Mutating a minibinder against MraZ

The target is the bacterial transcriptional regulator MraZ: MVQRGFSGSTKGLTWTAEGVMERFRGGYPATVDAKGRVKLPARLREQMESGYGREVYVCSLFPNELSIYPLAVWEVFEERLLSKSAFKPAIRKLVERVNYGQLLELDDHGRIVIPALLRTIVDMEGEVVVSGRINHLVITRRHRAAEILKDDSLSNEELEELAQLEL

The starting design is a helical minibinder of 80 residues: RIRELLEEIQEAIEEEDFDRVEDLFIDLLDELSEDEFEELLSSPEGGRLIEAIIFQPLTEDNEEEIRRVRRIVRRMMRRR

The predicted pose of the binder on its target:
Amino acid sequence: MVQRGFSGSTKGLTWTAEGVMERFRGGYPATVDAKGRVKLPARLREQMESGYGREVYVCSLFPNELSIYPLAVWEVFEERLLSKSAFKPAIRKLVERVNYGQLLELDDHGRIVIPALLRTIVDMEGEVVVSGRINHLVITRRHRAAEILKDDSLSNEELEELAQLEL
Amino acid sequence: RIRELLEEIQEAIEEEDFDRVEDLFIDLLDELSEDEFEELLSSPEGGRLIEAIIFQPLTEDNEEEIRRVRRIVRRMMRRR
């Protein structure tokens, strides 16, 4: 949709002058083949190409998932990550993780080839879910995504404590 | 010590000193063992928080992220 809307410095939301910035949302099934090729789900590909372009940075910032950043988004986040990394060992560990990533380009069919090193690190083959994370995409193994939703539950003691905190 | 950082984060949240919350949480990450850091990164709450803090400053407009910090801190305190 290309319709002029409010833009600029509105708290909690950054927009273009041409309307609300499209946000990546939802989880869509996809498949990573044995050579590491994955086709982005059509809706997410459309949003990527229309909002950002075809260049992406692919890395494994967090365990058990791959991140796909539009290049423009990655450059902003890389700058922030590096600016925080001086004298902060935990941030340097994250910098090391993203340095194993690679700049890639979506082909004419919306596909990328996941680099072999990253496939080894996260064992990314077969059934996956490609999910939106507002300004970037994430790939997670399909069975792992379901497992995370079930296994990340709070204990009964933790649930009781949260109920008492009114959070 | 980690417990002291956890208590300082709770205090900073109550004082609405969100720059301090961010700084203290990053200091906390530096104090975690490698296994604890990986566990936090692997959790949906921890991963989302770390991503958010690293890539944009915490402000009063980030109520969801502040609640996430509070939950993570209390969980860590119970484990201590």
């Amino acid at each position: 949709m290309v319709q002029r809307g409010f833009s600029g410095s509105t708290k909690g939301l950054t927009w273009t002058a041409e309307g609300v910035m499209e946000r990546f949302r939802g989880g869509y099934p996809a498949t990573v083949d044995a050579k590491g090729r994955v086709k982005l789900p059509a809706r997410l590909r459309e949003q990527m190409e229309s909002g950002y372009g075809r260049e992406v940075y692919v890395c494994s910032l967090f365990p058990n998932e791959l991140s796909i950043y539009p290049l423009a988004v990655w450059e902003v986040f890389e700058e922030r990550l590096l600016s925080k990394s001086a004298f902060k060992p935990a941030i340097r560990k994250l910098v090391e993780r993203v340095n194993y990533g690679q700049l890639l380009e979506l082909d004419d069919h919306g596909r990328i080839v996941i680099p072999a090193l990253l496939r080894t690190i996260v064992d990314m083959e077969g059934e996956v879910v490609v999910s939106g994370r507002i300004n970037h995409l994430v790939i997670t193994r399909r069975h792992r995504a379901a497992e995370i939703l079930k296994d990340d539950s709070l204990s009964n003691e933790e649930l009781e404590e949260l109920a008492q905190l009114e959070l | 010590r980690i417990r002291e950082l956890l208590e300082e984060i709770q205090e900073a949240i109550e004082e609405e000193d969100f720059d301090r919350v961010e700084d203290l949480f990053i200091d906390l990450l530096d104090e975690l063992s490698e296994d604890e850091f990986e566990e936090l990164l692997s959790s949906p709450e921890g991963g989302r928080l770390i991503e958010a803090i690293i890539f944009q400053p915490l402000t009063e407009d980030n109520e969801e992220e502040i609640r996430r910090v509070r939950r993570i801190v209390r969980r860590m305190m119970r484990r201590r």

The site on MraZ combines hydrophobic residues, including Phe62, Phe77, Ile91 and Leu94, with basic ones such as Arg80, Lys84, Lys88 and Arg97. The binder's second helix lies along target residues 84 to 91, its third covers target Pro63 and Leu94, and its fourth reaches target Phe62 and Phe77. All structures and outcomes here are computed rather than measured, reflecting how a prediction model judges each variant's interface.

Each step mutates the best design so far. The first changes phenylalanine 37 to tyrosine and arginine 75 to lysine, and it ranks worse. Binder Phe37, in the third helix, rests against target Ala90, Lys93 and Leu94, where an added hydroxyl may be awkward to bury. Binder Arg75 only grazes MraZ. The variant cannot be placed reliably, so its new contacts are unknown.

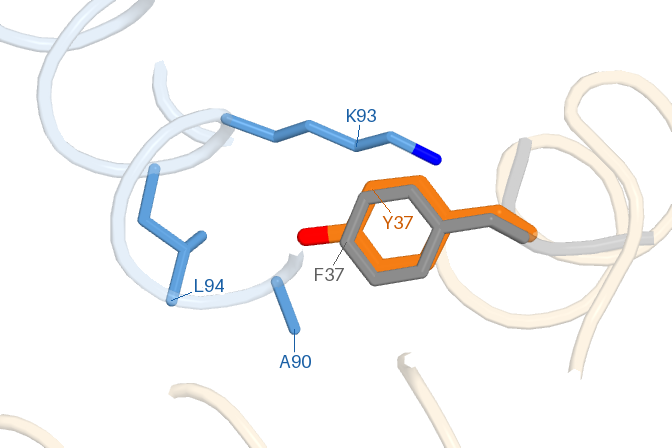
Phenylalanine 37 to tyrosine, with the old side chain gray, the new one orange, and target Ala90, Lys93 and Leu94 blue. Each close-up shows one of several predicted models, with close polar atoms joined by dashes; the text follows the consensus of the predictions, so the two can differ.

Step two changes glutamate 34 to aspartate, proline 44 to isoleucine, glutamate 51 to tyrosine and isoleucine 53 to phenylalanine. The calculation disfavors it and leaves its placement uncertain. Of these binder residues, only Glu51 in the fourth helix is well engaged, touching target Phe62 and hydrogen bonding to His136. A bulky ring might disrupt that arrangement.

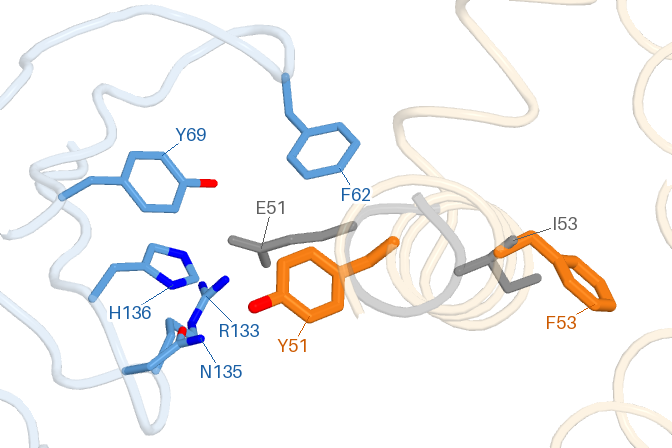
Glutamate 51 to tyrosine and isoleucine 53 to phenylalanine, with target Phe62, Arg133 and His136.

Step three, aspartate 30 to asparagine, glutamate 38 to aspartate, glutamate 51 to leucine and glutamate 60 to aspartate, gives a poorer predicted binder. No clear pose emerges, but leucine cannot keep the hydrogen bond to target His136, and shortening binder Glu38 may strain its salt bridge with target Arg97.

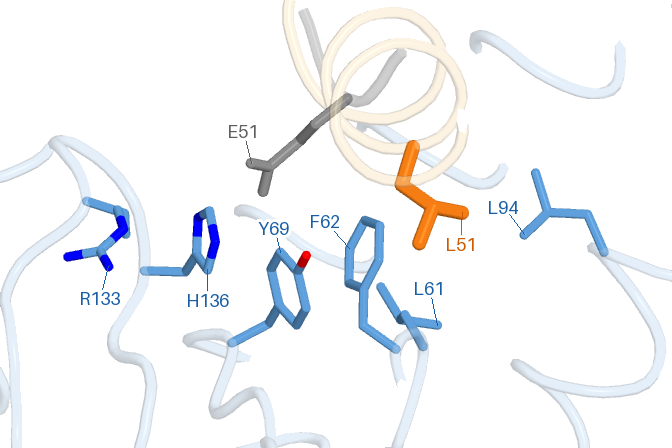
Glutamate 51 to leucine, near target Phe62 and His136.

Step four makes glutamate 34 to glutamine, glutamate 38 to aspartate and arginine 78 to lysine mutations, together predicted to be harmful. Binder Glu38 and the fifth helix's Arg78 pair with target Arg97 and Glu161, respectively. Their replacements keep the charges but alter reach, which could matter, although the new geometry is unresolved.

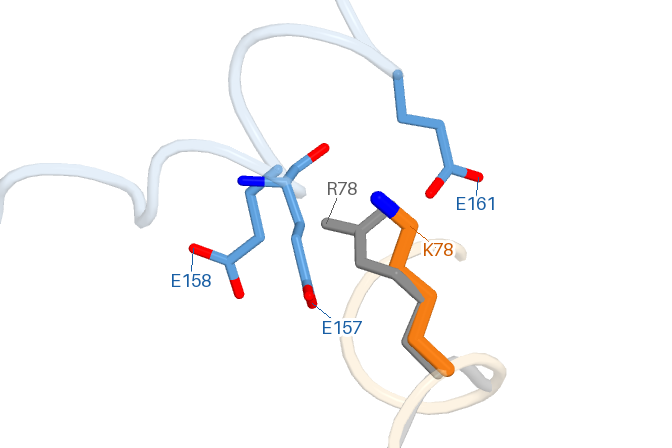
Arginine 78 to lysine, overlaid on the earlier pose beside target Glu158 and Glu161.

In step five, glutamate 22 to aspartate, leucine 29 to proline and leucine 41 to tyrosine, predicted affinity falls sharply. Binder Leu41 nestles among target Phe62, Pro63, Leu94 and Arg97, and binder Glu22 pairs with target Lys84. Without a dependable pose, crowding by tyrosine, a weakened salt bridge and a proline kink in the second helix are all plausible.

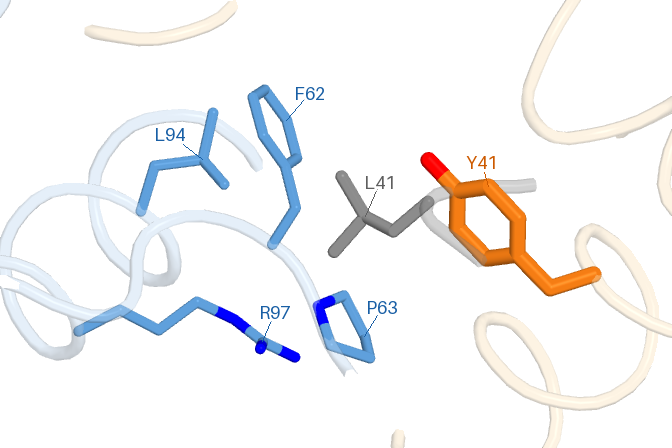
Leucine 41 to tyrosine, overlaid on the earlier pose among target Phe62, Pro63, Leu94 and Arg97.

Step six changes glycine 47 to arginine and glutamine 56 to glutamate, and it ranks far better. Where glycine in the fourth helix hardly reached target Phe62, arginine lies against the ring and forms a salt bridge with target Glu65, despite the nearby positive charge of target Arg133. In the following loop, binder Glu56 trades a faint contact with target Arg80 for a hydrogen bond to Asn135. The binder also shifts, gaining some packing and losing some elsewhere. Either mutation could drive the gain, and both are carried forward.

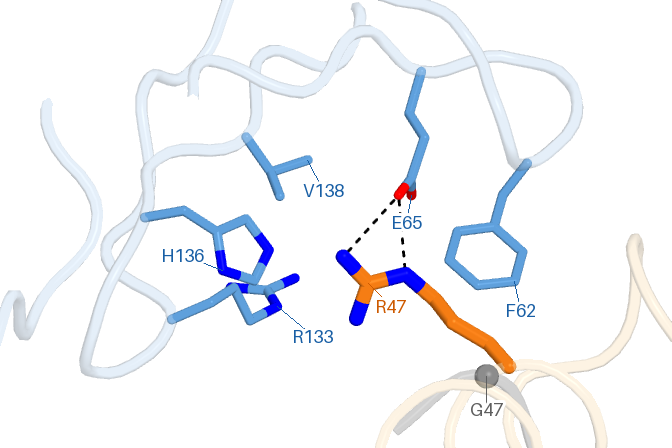
Glycine 47 to arginine, with target Phe62, Glu65 and Arg133.

Step seven, serine 42 to leucine and arginine 47 to leucine, is strongly disfavored. No trustworthy pose remains. Leucine cannot pair with target Glu65, which suggests that the salt bridge matters, though extra bulk at binder position 42, beside target Pro63, could also hurt.

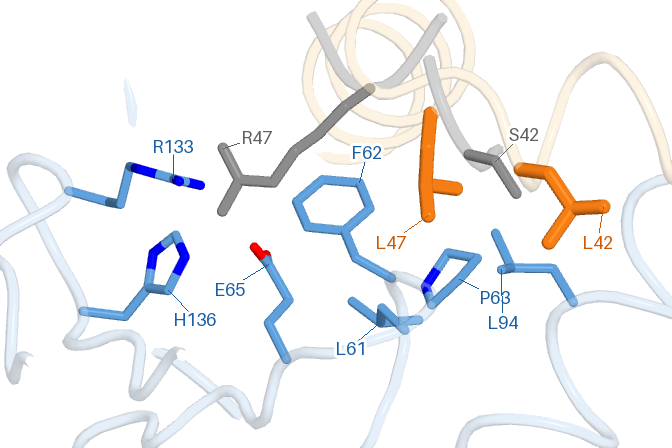
Arginine 47 to leucine and serine 42 to leucine, with target Phe62, Pro63 and Glu65.

Step eight combines serine 42 to arginine, phenylalanine 55 to aspartate and arginine 71 to glutamate, giving a much poorer predicted binder. Binder Phe55, in the fourth helix, sits against target Leu61 and Phe77, while the other two positions are peripheral. The new contacts are uncertain, but a carboxylate would probably be costly on that oily patch.

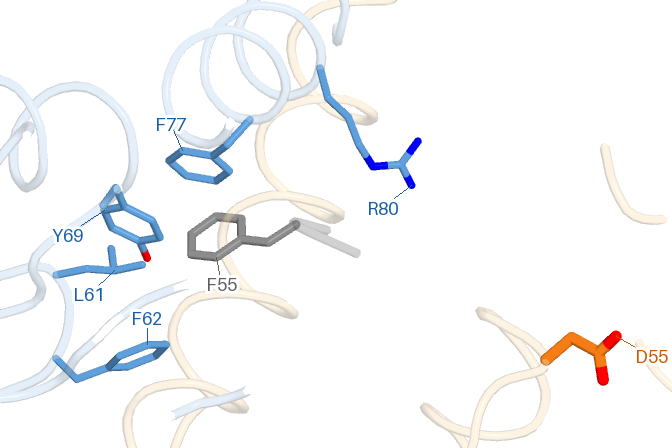
Phenylalanine 55 to aspartate, overlaid on the earlier pose near target Leu61 and Phe77.

Step nine changes leucine 41 to tryptophan, phenylalanine 55 to valine, glutamate 56 to threonine and arginine 71 to histidine. It ranks far worse. In a shifted pose, the tryptophan hydrogen bonds to the backbone of target Leu61, the threonine to Asn135 and the histidine to Glu158. The valine exchanges target Leu61 for Tyr69, and binder Ile26 and Phe37 lose some packing. These mixed changes do not explain so large a drop.

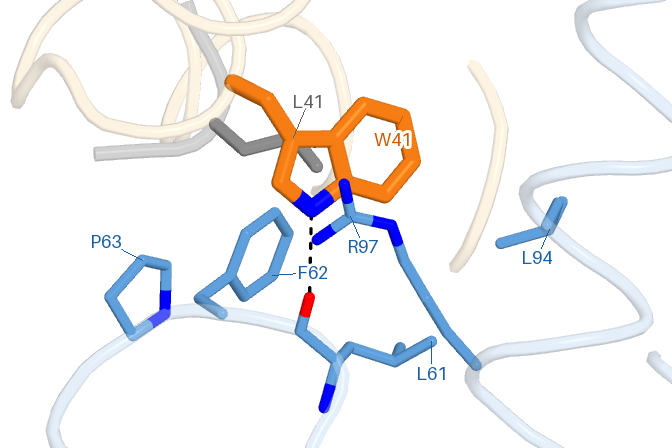
Leucine 41 to tryptophan, with target Leu61, Phe62, Leu94 and Arg97.

With step ten, glutamate 38 to tyrosine, serine 42 to alanine, arginine 48 to methionine and phenylalanine 55 to leucine, predicted affinity rises. The salt bridge to target Arg97 goes, but binder Tyr38 and Ala42 both settle against target Pro63, whose nonpolar ring plausibly suits them. Binder Leu55 keeps contact with target Phe77 and makes a backbone hydrogen bond to Arg80, while binder Met48 has no lasting contact. All four mutations stay, with no way to divide the credit.

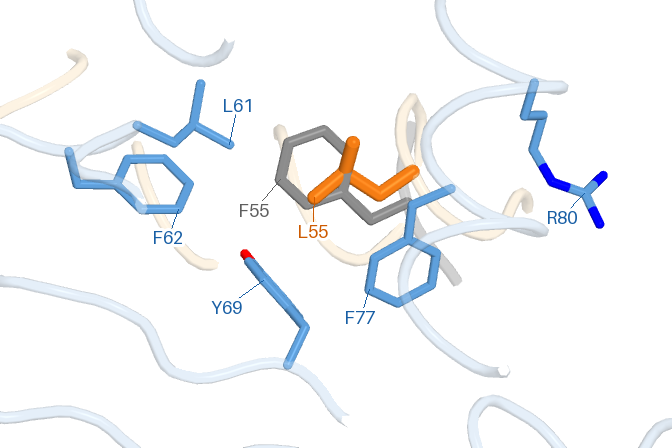
Phenylalanine 55 to leucine, with target Leu61, Phe77 and Arg80.

Step eleven introduces aspartate 27 to glutamate, leucine 41 to phenylalanine, arginine 47 to glycine and glutamate 56 to glycine, a set predicted to be very harmful. Its pose is unclear. The glycines remove the salt bridge to target Glu65 and a loop side chain that by now touches target Lys11 and Phe77. They may also loosen the binder's backbone.

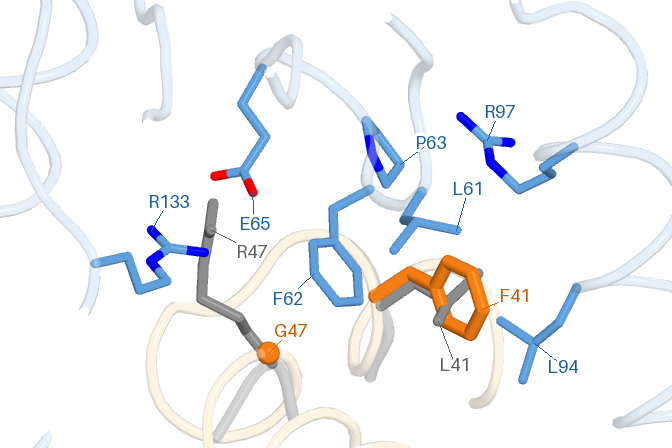
Leucine 41 to phenylalanine and arginine 47 to glycine, with target Phe62, Pro63 and Glu65.

Step twelve, glutamate 51 to serine and leucine 55 to valine, ranks worse. Serine only brushes target Phe62, where glutamate lay against it. Valine touches target Tyr69 and Phe77 but lacks the backbone hydrogen bond to Arg80, and the binder shifts. The smaller side chains may fill this surface less well.

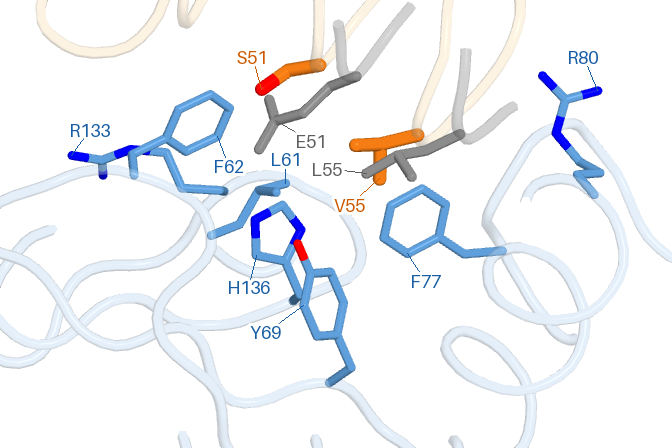
Leucine 55 to valine and glutamate 51 to serine, with target Phe62, Tyr69, Phe77 and Arg80.

Step thirteen changes leucine 29 to methionine, aspartate 30 to glutamate and the binder's glutamate 65 to aspartate, and the calculation favors it. In the second helix, Met29 still meets target Ala90. The longer Glu30 keeps its contact with target Pro89 and its hydrogen bond to the Ala90 backbone, and now also leans on that alanine. Binder Ile50, Ile54 and Leu55 gain contacts with target Leu94, Ile91 and Leu61, respectively. This hydrophobic packing may outweigh the losses, which include binder Asp27's salt bridge to target Lys88 and position 65's contact with target Lys11. The three mutations are kept.

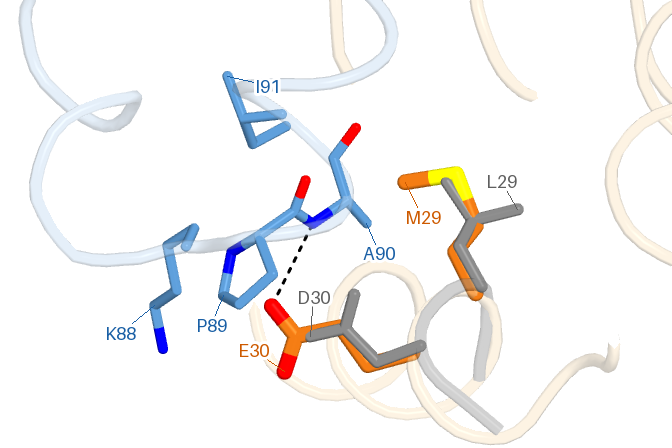
Aspartate 30 to glutamate and leucine 29 to methionine, with target Pro89 and Ala90.

Step fourteen brings glutamate 30 to isoleucine, leucine 41 to tyrosine, asparagine 62 to tryptophan and arginine 78 to lysine. Predicted affinity falls steeply, and the binder has no well-defined position. An isoleucine side chain cannot hydrogen bond to target Ala90, and tyrosine may again fit poorly beside target Phe62 and Pro63.

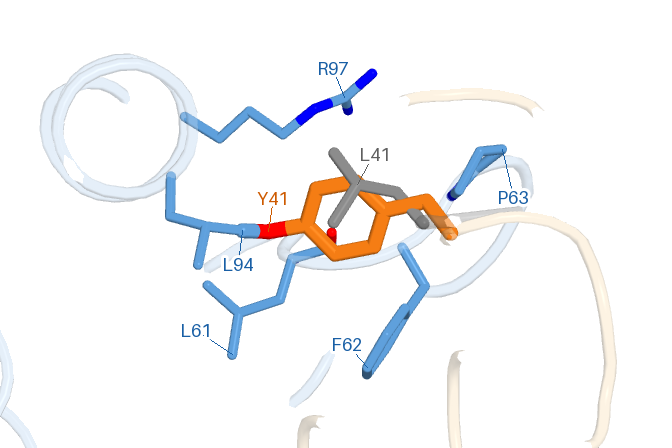
Leucine 41 to tyrosine, with target Phe62, Pro63 and Arg97.

Step fifteen, phenylalanine 37 to isoleucine, arginine 47 to serine, proline 57 to valine and aspartate 61 to glutamine, yields a far poorer predicted binder. The complex is too uncertain to read, but serine cannot replace the salt bridge to target Glu65. The packing of binder Phe37 against target Lys93 and Leu94, and of binder Pro57 against target Arg80, may suffer too.

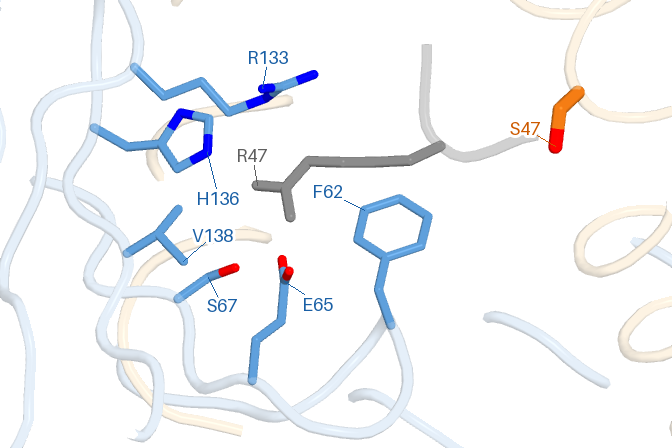
Arginine 47 to serine, overlaid on the earlier pose near target Phe62, Glu65 and Arg133.

Step sixteen changes glutamate 22 to arginine, methionine 29 to proline and glutamate 56 to isoleucine, and it ranks far worse. There is no reliable pose, but each mutation is suspect. Arginine reverses a charge that pairs with target Arg80 and Lys84, proline may distort the second helix, and isoleucine lacks a polar group for target Asn135.

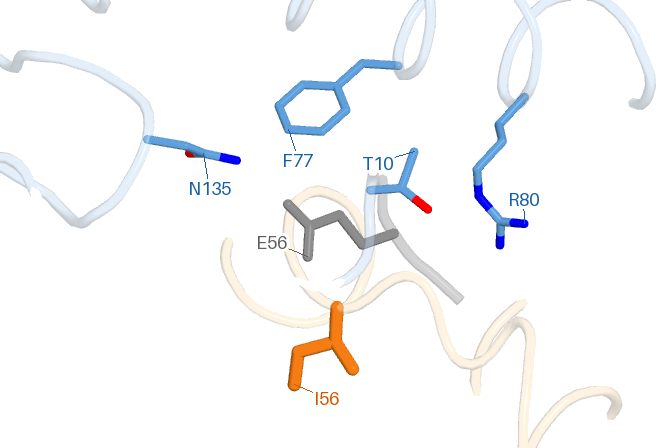
Glutamate 56 to isoleucine, overlaid on the earlier pose near target Phe77 and Asn135.

The best design overall carries the mutations from steps six, ten and thirteen and ranks far better than the start: RIRELLEEIQEAIEEEDFDRVEDLFIDLMEELSEDEFYELLASPEGRMLIEAIILEPLTEDNEEDIRRVRRIVRRMMRRR

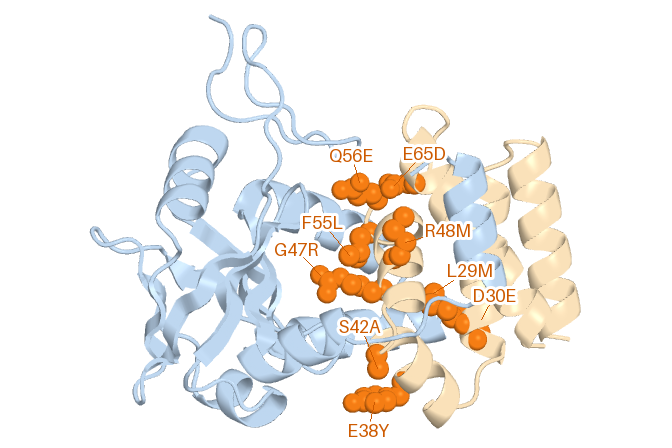
The final complex, with MraZ pale blue, the binder pale orange and side chains that differ from the start as orange spheres.

Since mutations always came in groups, the lessons for single positions are inferences. The predictions favor an arginine at binder position 47 that covers target Phe62 and reaches Glu65. They favor hydrophobic cover from binder Tyr38, Leu41 and Ala42 around target Pro63, from binder Phe37 and Ile50 on target Leu94, and from binder Leu55 against target Leu61, Phe77 and Leu81. Around that core, binder glutamates 22, 30, 51 and 56 meet, in turn, target Arg80 and Lys84, the Ala90 backbone, Arg133 and Asn135, while binder Arg78 pairs with target Glu161. The predictions disfavor designs that remove Arg47, put an aromatic ring at 41, place valine or aspartate at 55, replace Glu22 or Glu51, or bring proline into the second helix.